# Antibody Fv replacements against acyl carrier protein

The target is a bacterial acyl carrier protein: MGTEILAIRVKRVISEVLGVPEYEVTDEAIFVEDLGADSLDIVELVMALEEEFDHDVPENSLADLRTVGDVVNYLTSHKDSL

Starting Fv, with each chain numbered sequentially (H: marks heavy residues, L: light, and target residues have no prefix): VH: EVKLLESGPGLVQPSQTLSLTCTVSGFSLTRREVSWVRQPPGKGLEWIAAIKWDGDKKYNSALKSRLSINRDTSKSQVFLKMNSLQTEDTAIYFCTRRRGLSQFDYWGPGTMVTVSS VL: DIQMTQSPPSLSASLGDKVTITCQASQDIKKYLAWYQQKPGKAPRQLIRYALLLELGTPSRFSGSGSGRDFSFSISNVASEDIASYYCLQIRSGYTFGAGTKLEIK

This is the structural model for those sequences.
Amino acid sequence: MGTEILAIRVKRVISEVLGVPEYEVTDEAIFVEDLGADSLDIVELVMALEEEFDHDVPENSLADLRTVGDVVNYLTSHKDSL
Amino acid sequence: EVKLLESGPGLVQPSQTLSLTCTVSGFSLTRREVSWVRQPPGKGLEWIAAIKWDGDKKYNSALKSRLSINRDTSKSQVFLKMNSLQTEDTAIYFCTRRRGLSQFDYWGPGTMVTVSS
Amino acid sequence: DIQMTQSPPSLSASLGDKVTITCQASQDIKKYLAWYQQKPGKAPRQLIRYALLLELGTPSRFSGSGSGRDFSFSISNVASEDIASYYCLQIRSGYTFGAGTKLEIK
């Protein structure tokens, strides 16, 4: 899967799960501060992404995923194991 | 600080058109989806229609031929019209805000609509 | 169109009981299901999202489970404040509430 297509799919999932416009889902957007996510939203988002890409996100990686770009980079760097 | 408030006619006659307004505050309609949900007295909840942040509209398929949802984002208002009213359309009509996939997080108090001759 | 079949339509329970409510979807909705509580004269309140995640402020005696087409909602140690109607809601394609379950304490 190409890196650009992966990023687009990731951002669409984020937009749908959080209920925010796609134009707000920029790489720099912070889930809590910019997109209004609470801790339960983050759990729901991770579960939705795991299902979309059939890829587990380890618990110890969750704390490092603060921005949309962090998630895109994580999934892009692990796409070979997908 | 998020508030939704429904307003409508109260009593209407069969075959007439229902017009409801949801006035919102504390958020922008260009950022959040708003839905209409109704509840007949003593019965369950029924989702009716939604208008998304981009203006896309969704309707309950069983009611779609009679429904129209619109908005005026500058006045923070969402409008619902329902044609060809029948007594079965008697219900409390709520507007509610969708936060995400699985949450209607704020609800108005509802407005009672009675369809009776 | 996705239909939701909720059972039972009513329950009568004693304080301290465990009760279970089910919803069955007409097609696969993955985990895109929520559970709502509605007390008389009030707007509904979401208790559970994504089939199993308790909302902040939902007591731990509430639980949800399931995926695909078959979902369950349980209340352990039923209390008097749990008198309400309960609804599932699917959100995978459009929005469909279950018909509801009225819980009464005998």

All structures and binding outcomes here are computed predictions, not measurements.

## Round 1: H:R99N and H:L101Y

The starting design is the first reference. In its CDR-H3, H:R99 forms a salt bridge with D41 and hydrogen-bonds to the G36 backbone. H:L101 rests against E16 and V17, with a backbone-to-backbone hydrogen bond to V17.

The modelled interface deteriorates, and the variant cannot be placed reliably. Asparagine gives up the charge that pairs with D41, while tyrosine may be too bulky for the leucine site. Either could be responsible.

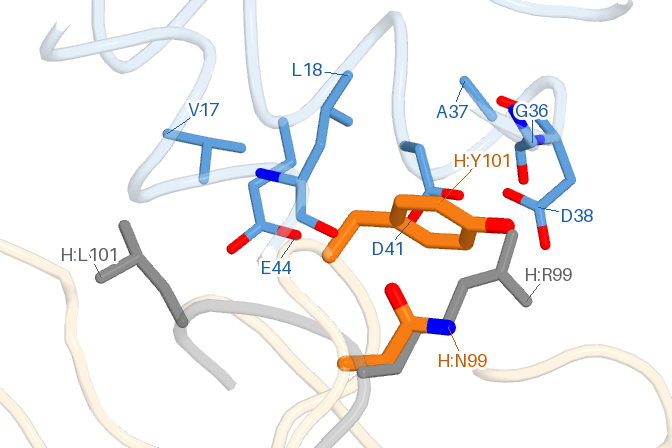
H:R99N and H:L101Y overlaid on the reference pose near V17, G36 and D41, with old side chains gray, new ones orange and target residues blue. Throughout, dashed lines are the polar contacts of just the one model drawn; the text follows the consensus of the predictions, so the two can differ.

## Round 2: H:S102L and L:L54F

H:S102 in CDR-H3 hydrogen-bonds to E44, and L:L54 in CDR-L2 only grazes L40.

By the model, this pair is less likely to bind, and its position on the target is uncertain. Leucine puts a larger, nonpolar group beside a carboxylate, a plausible cost that cannot be separated from the effect of the phenylalanine.

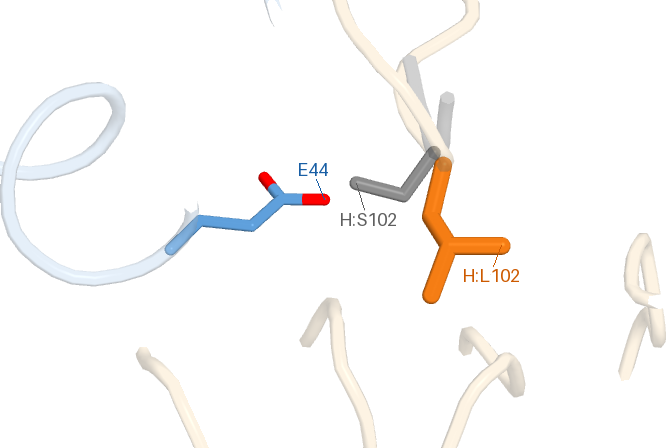
H:S102L beside E44.

## Round 3: H:L101F and L:Y32F

H:L101 lies against E16 and V17, while L:Y32 in CDR-L1 makes slight contact with A48.

The modelled interface deteriorates, leaving no dependable contacts to inspect. This second aromatic at H:101 suggests that a ring fits poorly there, although the missing tyrosine hydroxyl at L:32 could also matter.

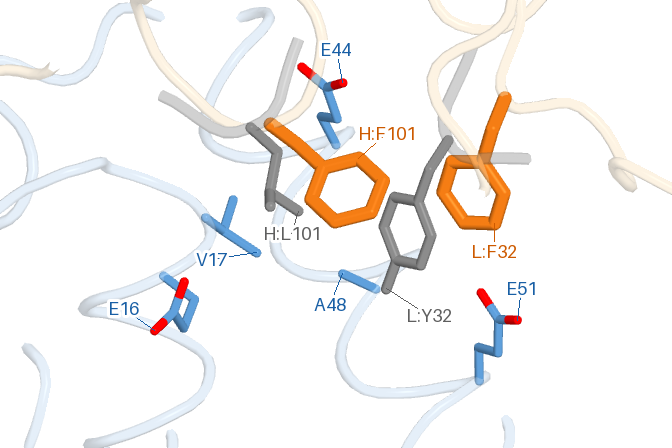
H:L101F and L:Y32F with E16, V17, E44, A48 and E51.

## Round 4: H:G100L

H:G100 in CDR-H3 skims E16 through G19, where a target helix gives way to a loop.

With leucine here, the Fv is less likely to bind, by the model, and finds no convincing placement. Glycine probably lets CDR-H3 approach the target backbone closely, or adopt a turn that a side chain would strain.

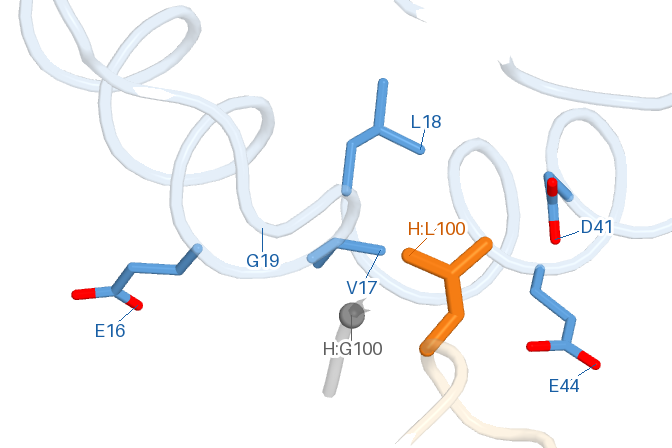
H:G100L near E16 through G19, D41 and E44.

## Round 5: H:T30P and L:K30R

H:T30 in CDR-H1 brushes P21 and Y23, and L:K30 in CDR-L1 leans against E51.

The pair makes the modelled interface deteriorate, and the docking is unclear. Arginine preserves the positive charge with a bulkier tip, whereas proline restricts the backbone and removes its amide hydrogen. A distorted CDR-H1 is possible, but neither replacement is tested alone.

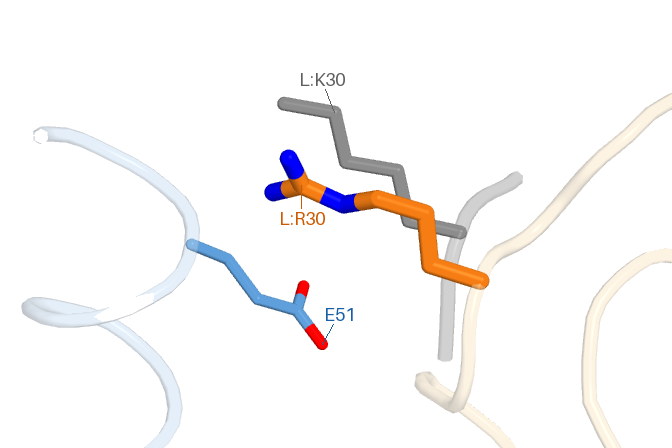
L:K30R beside E51.

## Round 6: L:Y50R

L:Y50 in CDR-L2 lies over E44 and M47 and hydrogen-bonds to E51, all on one target helix.

The variant is less likely to bind, by the model, and has no trustworthy bound geometry. Positive charge alone is evidently insufficient between these glutamates. A long, flexible arginine may be a poor substitute for a ring lying against the helix.

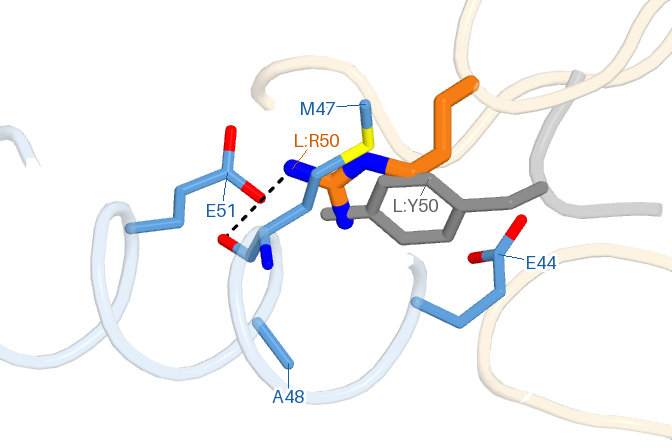
L:Y50R with E44, M47, A48 and E51.

## Round 7: L:Y50H

The same tyrosine, with its contacts to E44, M47 and E51, now becomes histidine.

The modelled interface improves, and L:Y50H enters the reference. L:H50 hydrogen-bonds to both E44 and E51 while packing against E44, M47 and A48. Elsewhere, H:R98 gains a salt bridge with E16. Imidazole probably suits the site because it keeps a flat ring, which arginine lacks, and offers two polar nitrogens in place of tyrosine's single hydroxyl.

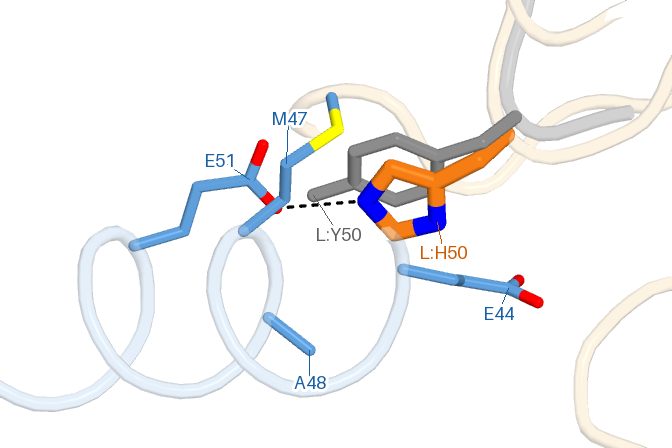
L:Y50H with E44, M47, A48 and E51.

## Round 8: H:R31N

H:R31 in CDR-H1 forms a salt bridge with E24.

The modelled interface deteriorates sharply, with no reliable placement. Asparagine is polar but short and neutral, so the likely cause is the loss of a charged partner that can reach E24.

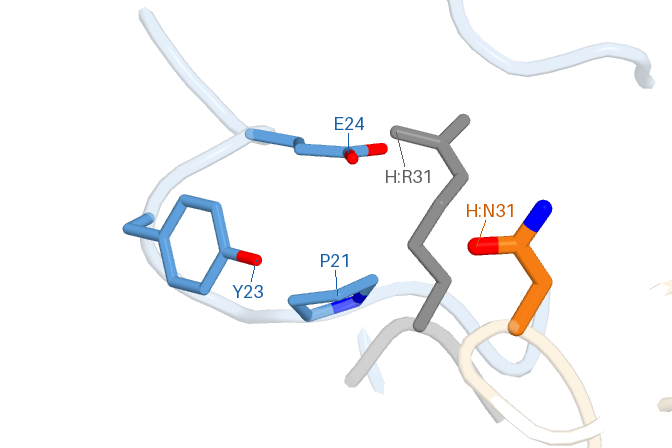
H:R31N near P21, Y23 and E24.

## Round 9: L:R49I

L:R49, a framework residue just before CDR-L2, packs against L40 and forms salt bridges with D41 and E44.

By the model, the isoleucine variant is far less likely to bind, and its orientation is unresolved. Isoleucine could offer L40 a nonpolar surface, but it cannot pair with either carboxylate. That double charge pairing appears central to the interface.

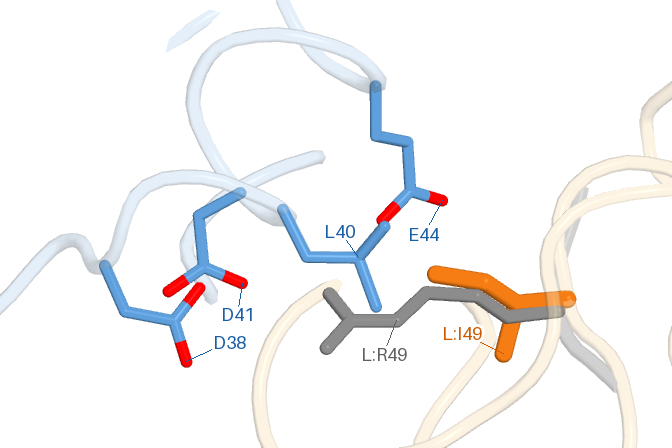
L:R49I overlaid on the reference pose with D38, L40, D41 and E44.

## Round 10: L:L53N

L:L53 in CDR-L2 nestles against L40, V43, E44 and M47.

A large deterioration of the modelled interface follows, and no bound arrangement is credible. L40, V43 and M47 form a hydrophobic patch on an otherwise acidic helix. Asparagine is close to leucine in size, but its amide would probably shed water there without finding enough hydrogen-bond partners.

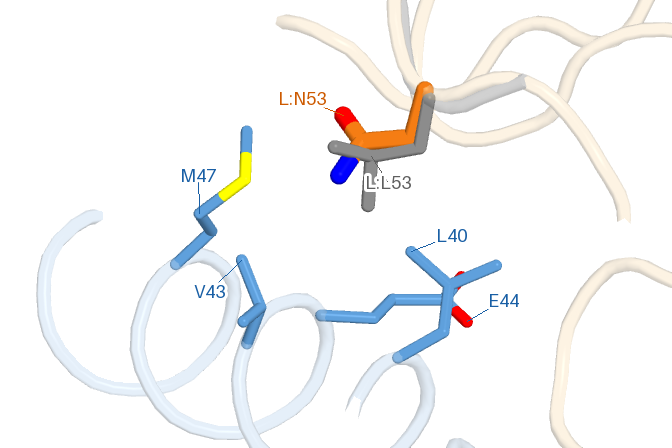
L:L53N overlaid on the reference pose with L40, V43, E44 and M47.

## Round 11: H:R98K and H:S102R

In CDR-H3, H:R98 holds E16 through a salt bridge and a hydrogen bond to its backbone. H:S102 hydrogen-bonds to E44.

Despite the added positive charge, the Fv is much less likely to bind, by the model, and its contacts cannot be assigned. Lysine may not reproduce arginine's hydrogen-bond geometry, or arginine may overfill the serine site.

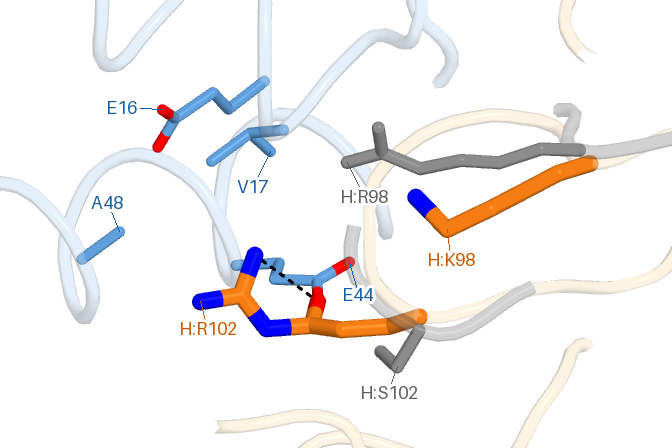
H:S102R and H:R98K with E16, V17, E44 and A48.

## Round 12: H:R31G

H:R31, the salt-bridge partner of E24, now loses its entire side chain.

The modelled interface deteriorates severely, again without a settled placement. Glycine may also loosen CDR-H1, but the simplest explanation covering both it and asparagine is that E24 needs a long, positively charged partner.

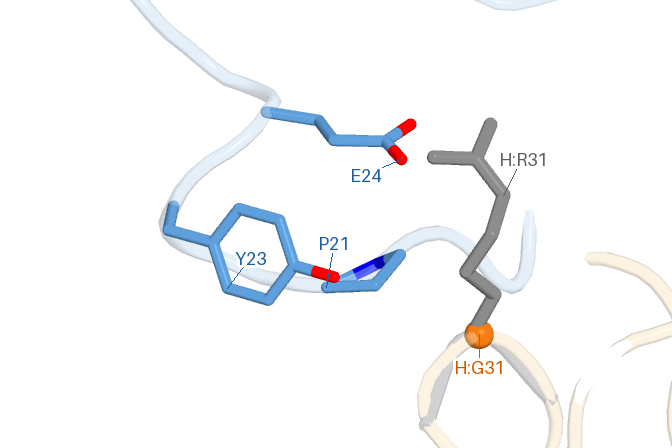
H:R31G overlaid on the reference pose near P21, Y23 and E24.

## Round 13: H:L101N and H:S102L

H:L101 packs against E16 and V17 and shares backbone hydrogen bonds with both. Its neighbor H:S102 hydrogen-bonds to E44.

This combination is far less likely to bind, by the model, and yields no dependable structure of the complex. Asparagine reduces the nonpolar surface facing V17, and leucine adds bulk beside E44. The results so far fit a preference for an aliphatic residue at H:101 and a small one at H:102, though no variant isolates either.

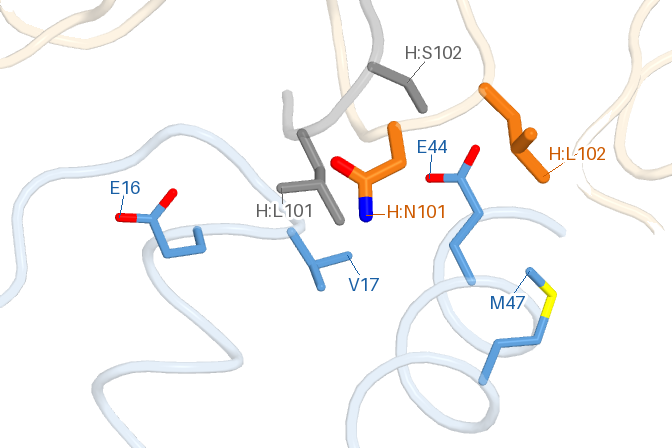
H:L101N and H:S102L with E16, V17, E44 and M47.

## Round 14: H:W53Y and L:Y32R

H:W53 in CDR-H2 rests on P21 and Y23. L:Y32 sits at the fringe of A48, E51 and E52.

The variant is more likely to bind, by the model, so both replacements join the reference. H:Y53 keeps the packing on P21 and Y23, L:R32 only brushes E51, and H:R98 loses its salt bridge and backbone hydrogen bond with E16. These contacts do not explain the gain. The smaller ring may fit better, or arginine may benefit from nearby negative charge, but neither can take the credit alone.

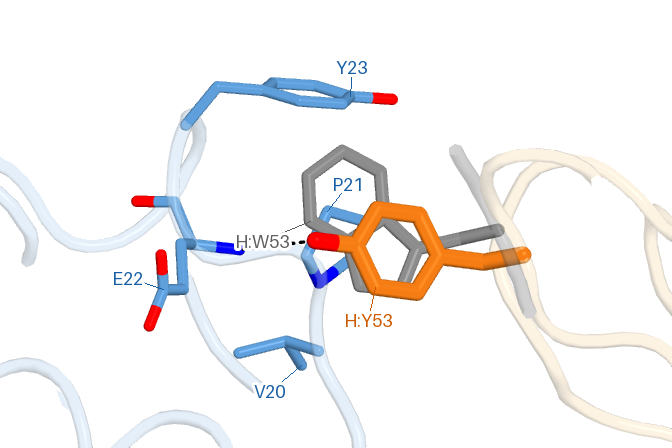
H:W53Y beside V20, P21, E22 and Y23.

## Round 15: H:T30D

H:T30 has only glancing contact with P21 and Y23.

The modelled interface is essentially unchanged, and the reference keeps threonine. Aspartate makes the same faint contacts. This side chain probably sits far enough toward the edge to tolerate a negative charge.

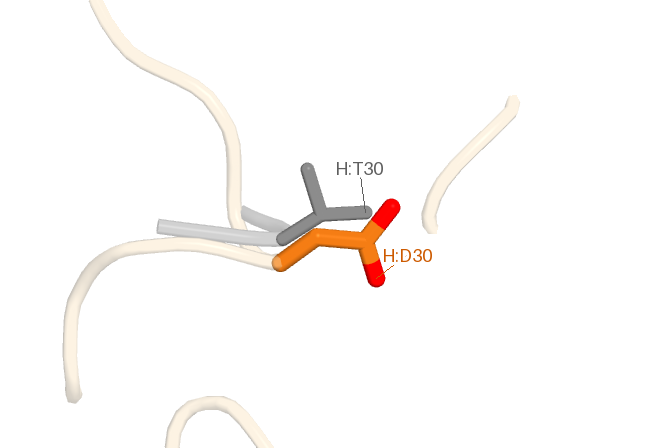
H:T30D, with no target residue close enough to be drawn.

## Round 16: L:E55D

L:E55 in CDR-L2 makes marginal contact with L40.

Aspartate improves the modelled interface and is carried into the reference. Its own contact with L40 stays marginal, but other contacts shift. The H:T30 backbone gains a hydrogen bond to Y23, H:R98 regains its bond to the E16 backbone, and H:L101 packs against E44, while H:S102 loses its hydrogen bond to E44. The benefit may be indirect, with the shorter side chain letting the Fv settle differently.

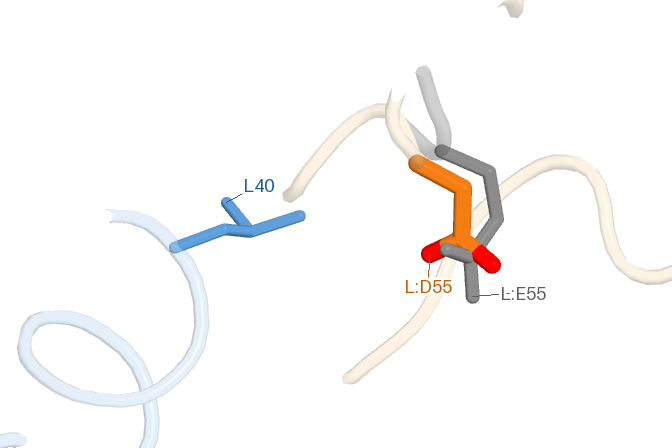
L:E55D near L40.

## The final design

The best design overall is the round 16 reference, carrying H:W53Y, L:Y32R, L:Y50H and L:E55D: VH: EVKLLESGPGLVQPSQTLSLTCTVSGFSLTRREVSWVRQPPGKGLEWIAAIKYDGDKKYNSALKSRLSINRDTSKSQVFLKMNSLQTEDTAIYFCTRRRGLSQFDYWGPGTMVTVSS VL: DIQMTQSPPSLSASLGDKVTITCQASQDIKKRLAWYQQKPGKAPRQLIRHALLLDLGTPSRFSGSGSGRDFSFSISNVASEDIASYYCLQIRSGYTFGAGTKLEIK

By the model, it is far more likely to bind than the starting Fv, although confidence in its interface is only moderate. In this structure, L:R32 forms a salt bridge with E51, L:K30 forms one with D54, and H:Y53 hydrogen-bonds to the E22 backbone.

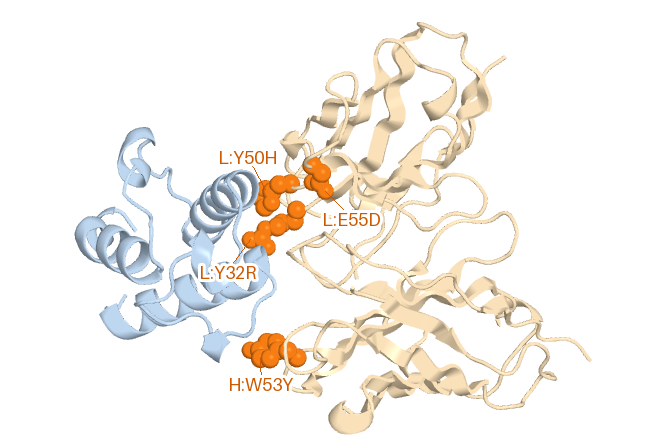
The final complex, with the target pale blue, the Fv pale orange and side chains that differ from the start shown as orange spheres.

## What the predictions favor for this target

The predictions favor well-placed positive charges around a small hydrophobic patch. The clearest cases are arginine at L:49, pairing with D41 and E44, and at H:31, pairing with E24. H:R99, L:R32 and L:K30 add salt bridges, though their individual contributions are untested.

On the helix running from L40 to E51, the model favors leucine at L:53 over L40, V43 and M47, with L:L52 also touching M47. At L:50 it prefers histidine, a compact polar ring that spans E44 and E51.

The heavy chain covers E16 through Y23, with an aromatic ring at H:53 on P21 and Y23, and with H:R32 and H:R98 bonding to target backbone. Glycine is favored at H:100 and, more tentatively, leucine at H:101 and a small residue at H:102. At the edge, H:30 accepts threonine or aspartate, and L:55 does better with aspartate than glutamate.

The predictions argue against neutralizing H:R31 or L:R49, placing a polar amide on the hydrophobic patch, or crowding the tip of CDR-H3. They also argue against adding arginine simply because the target is acidic, since the side chain's shape must suit the site as well.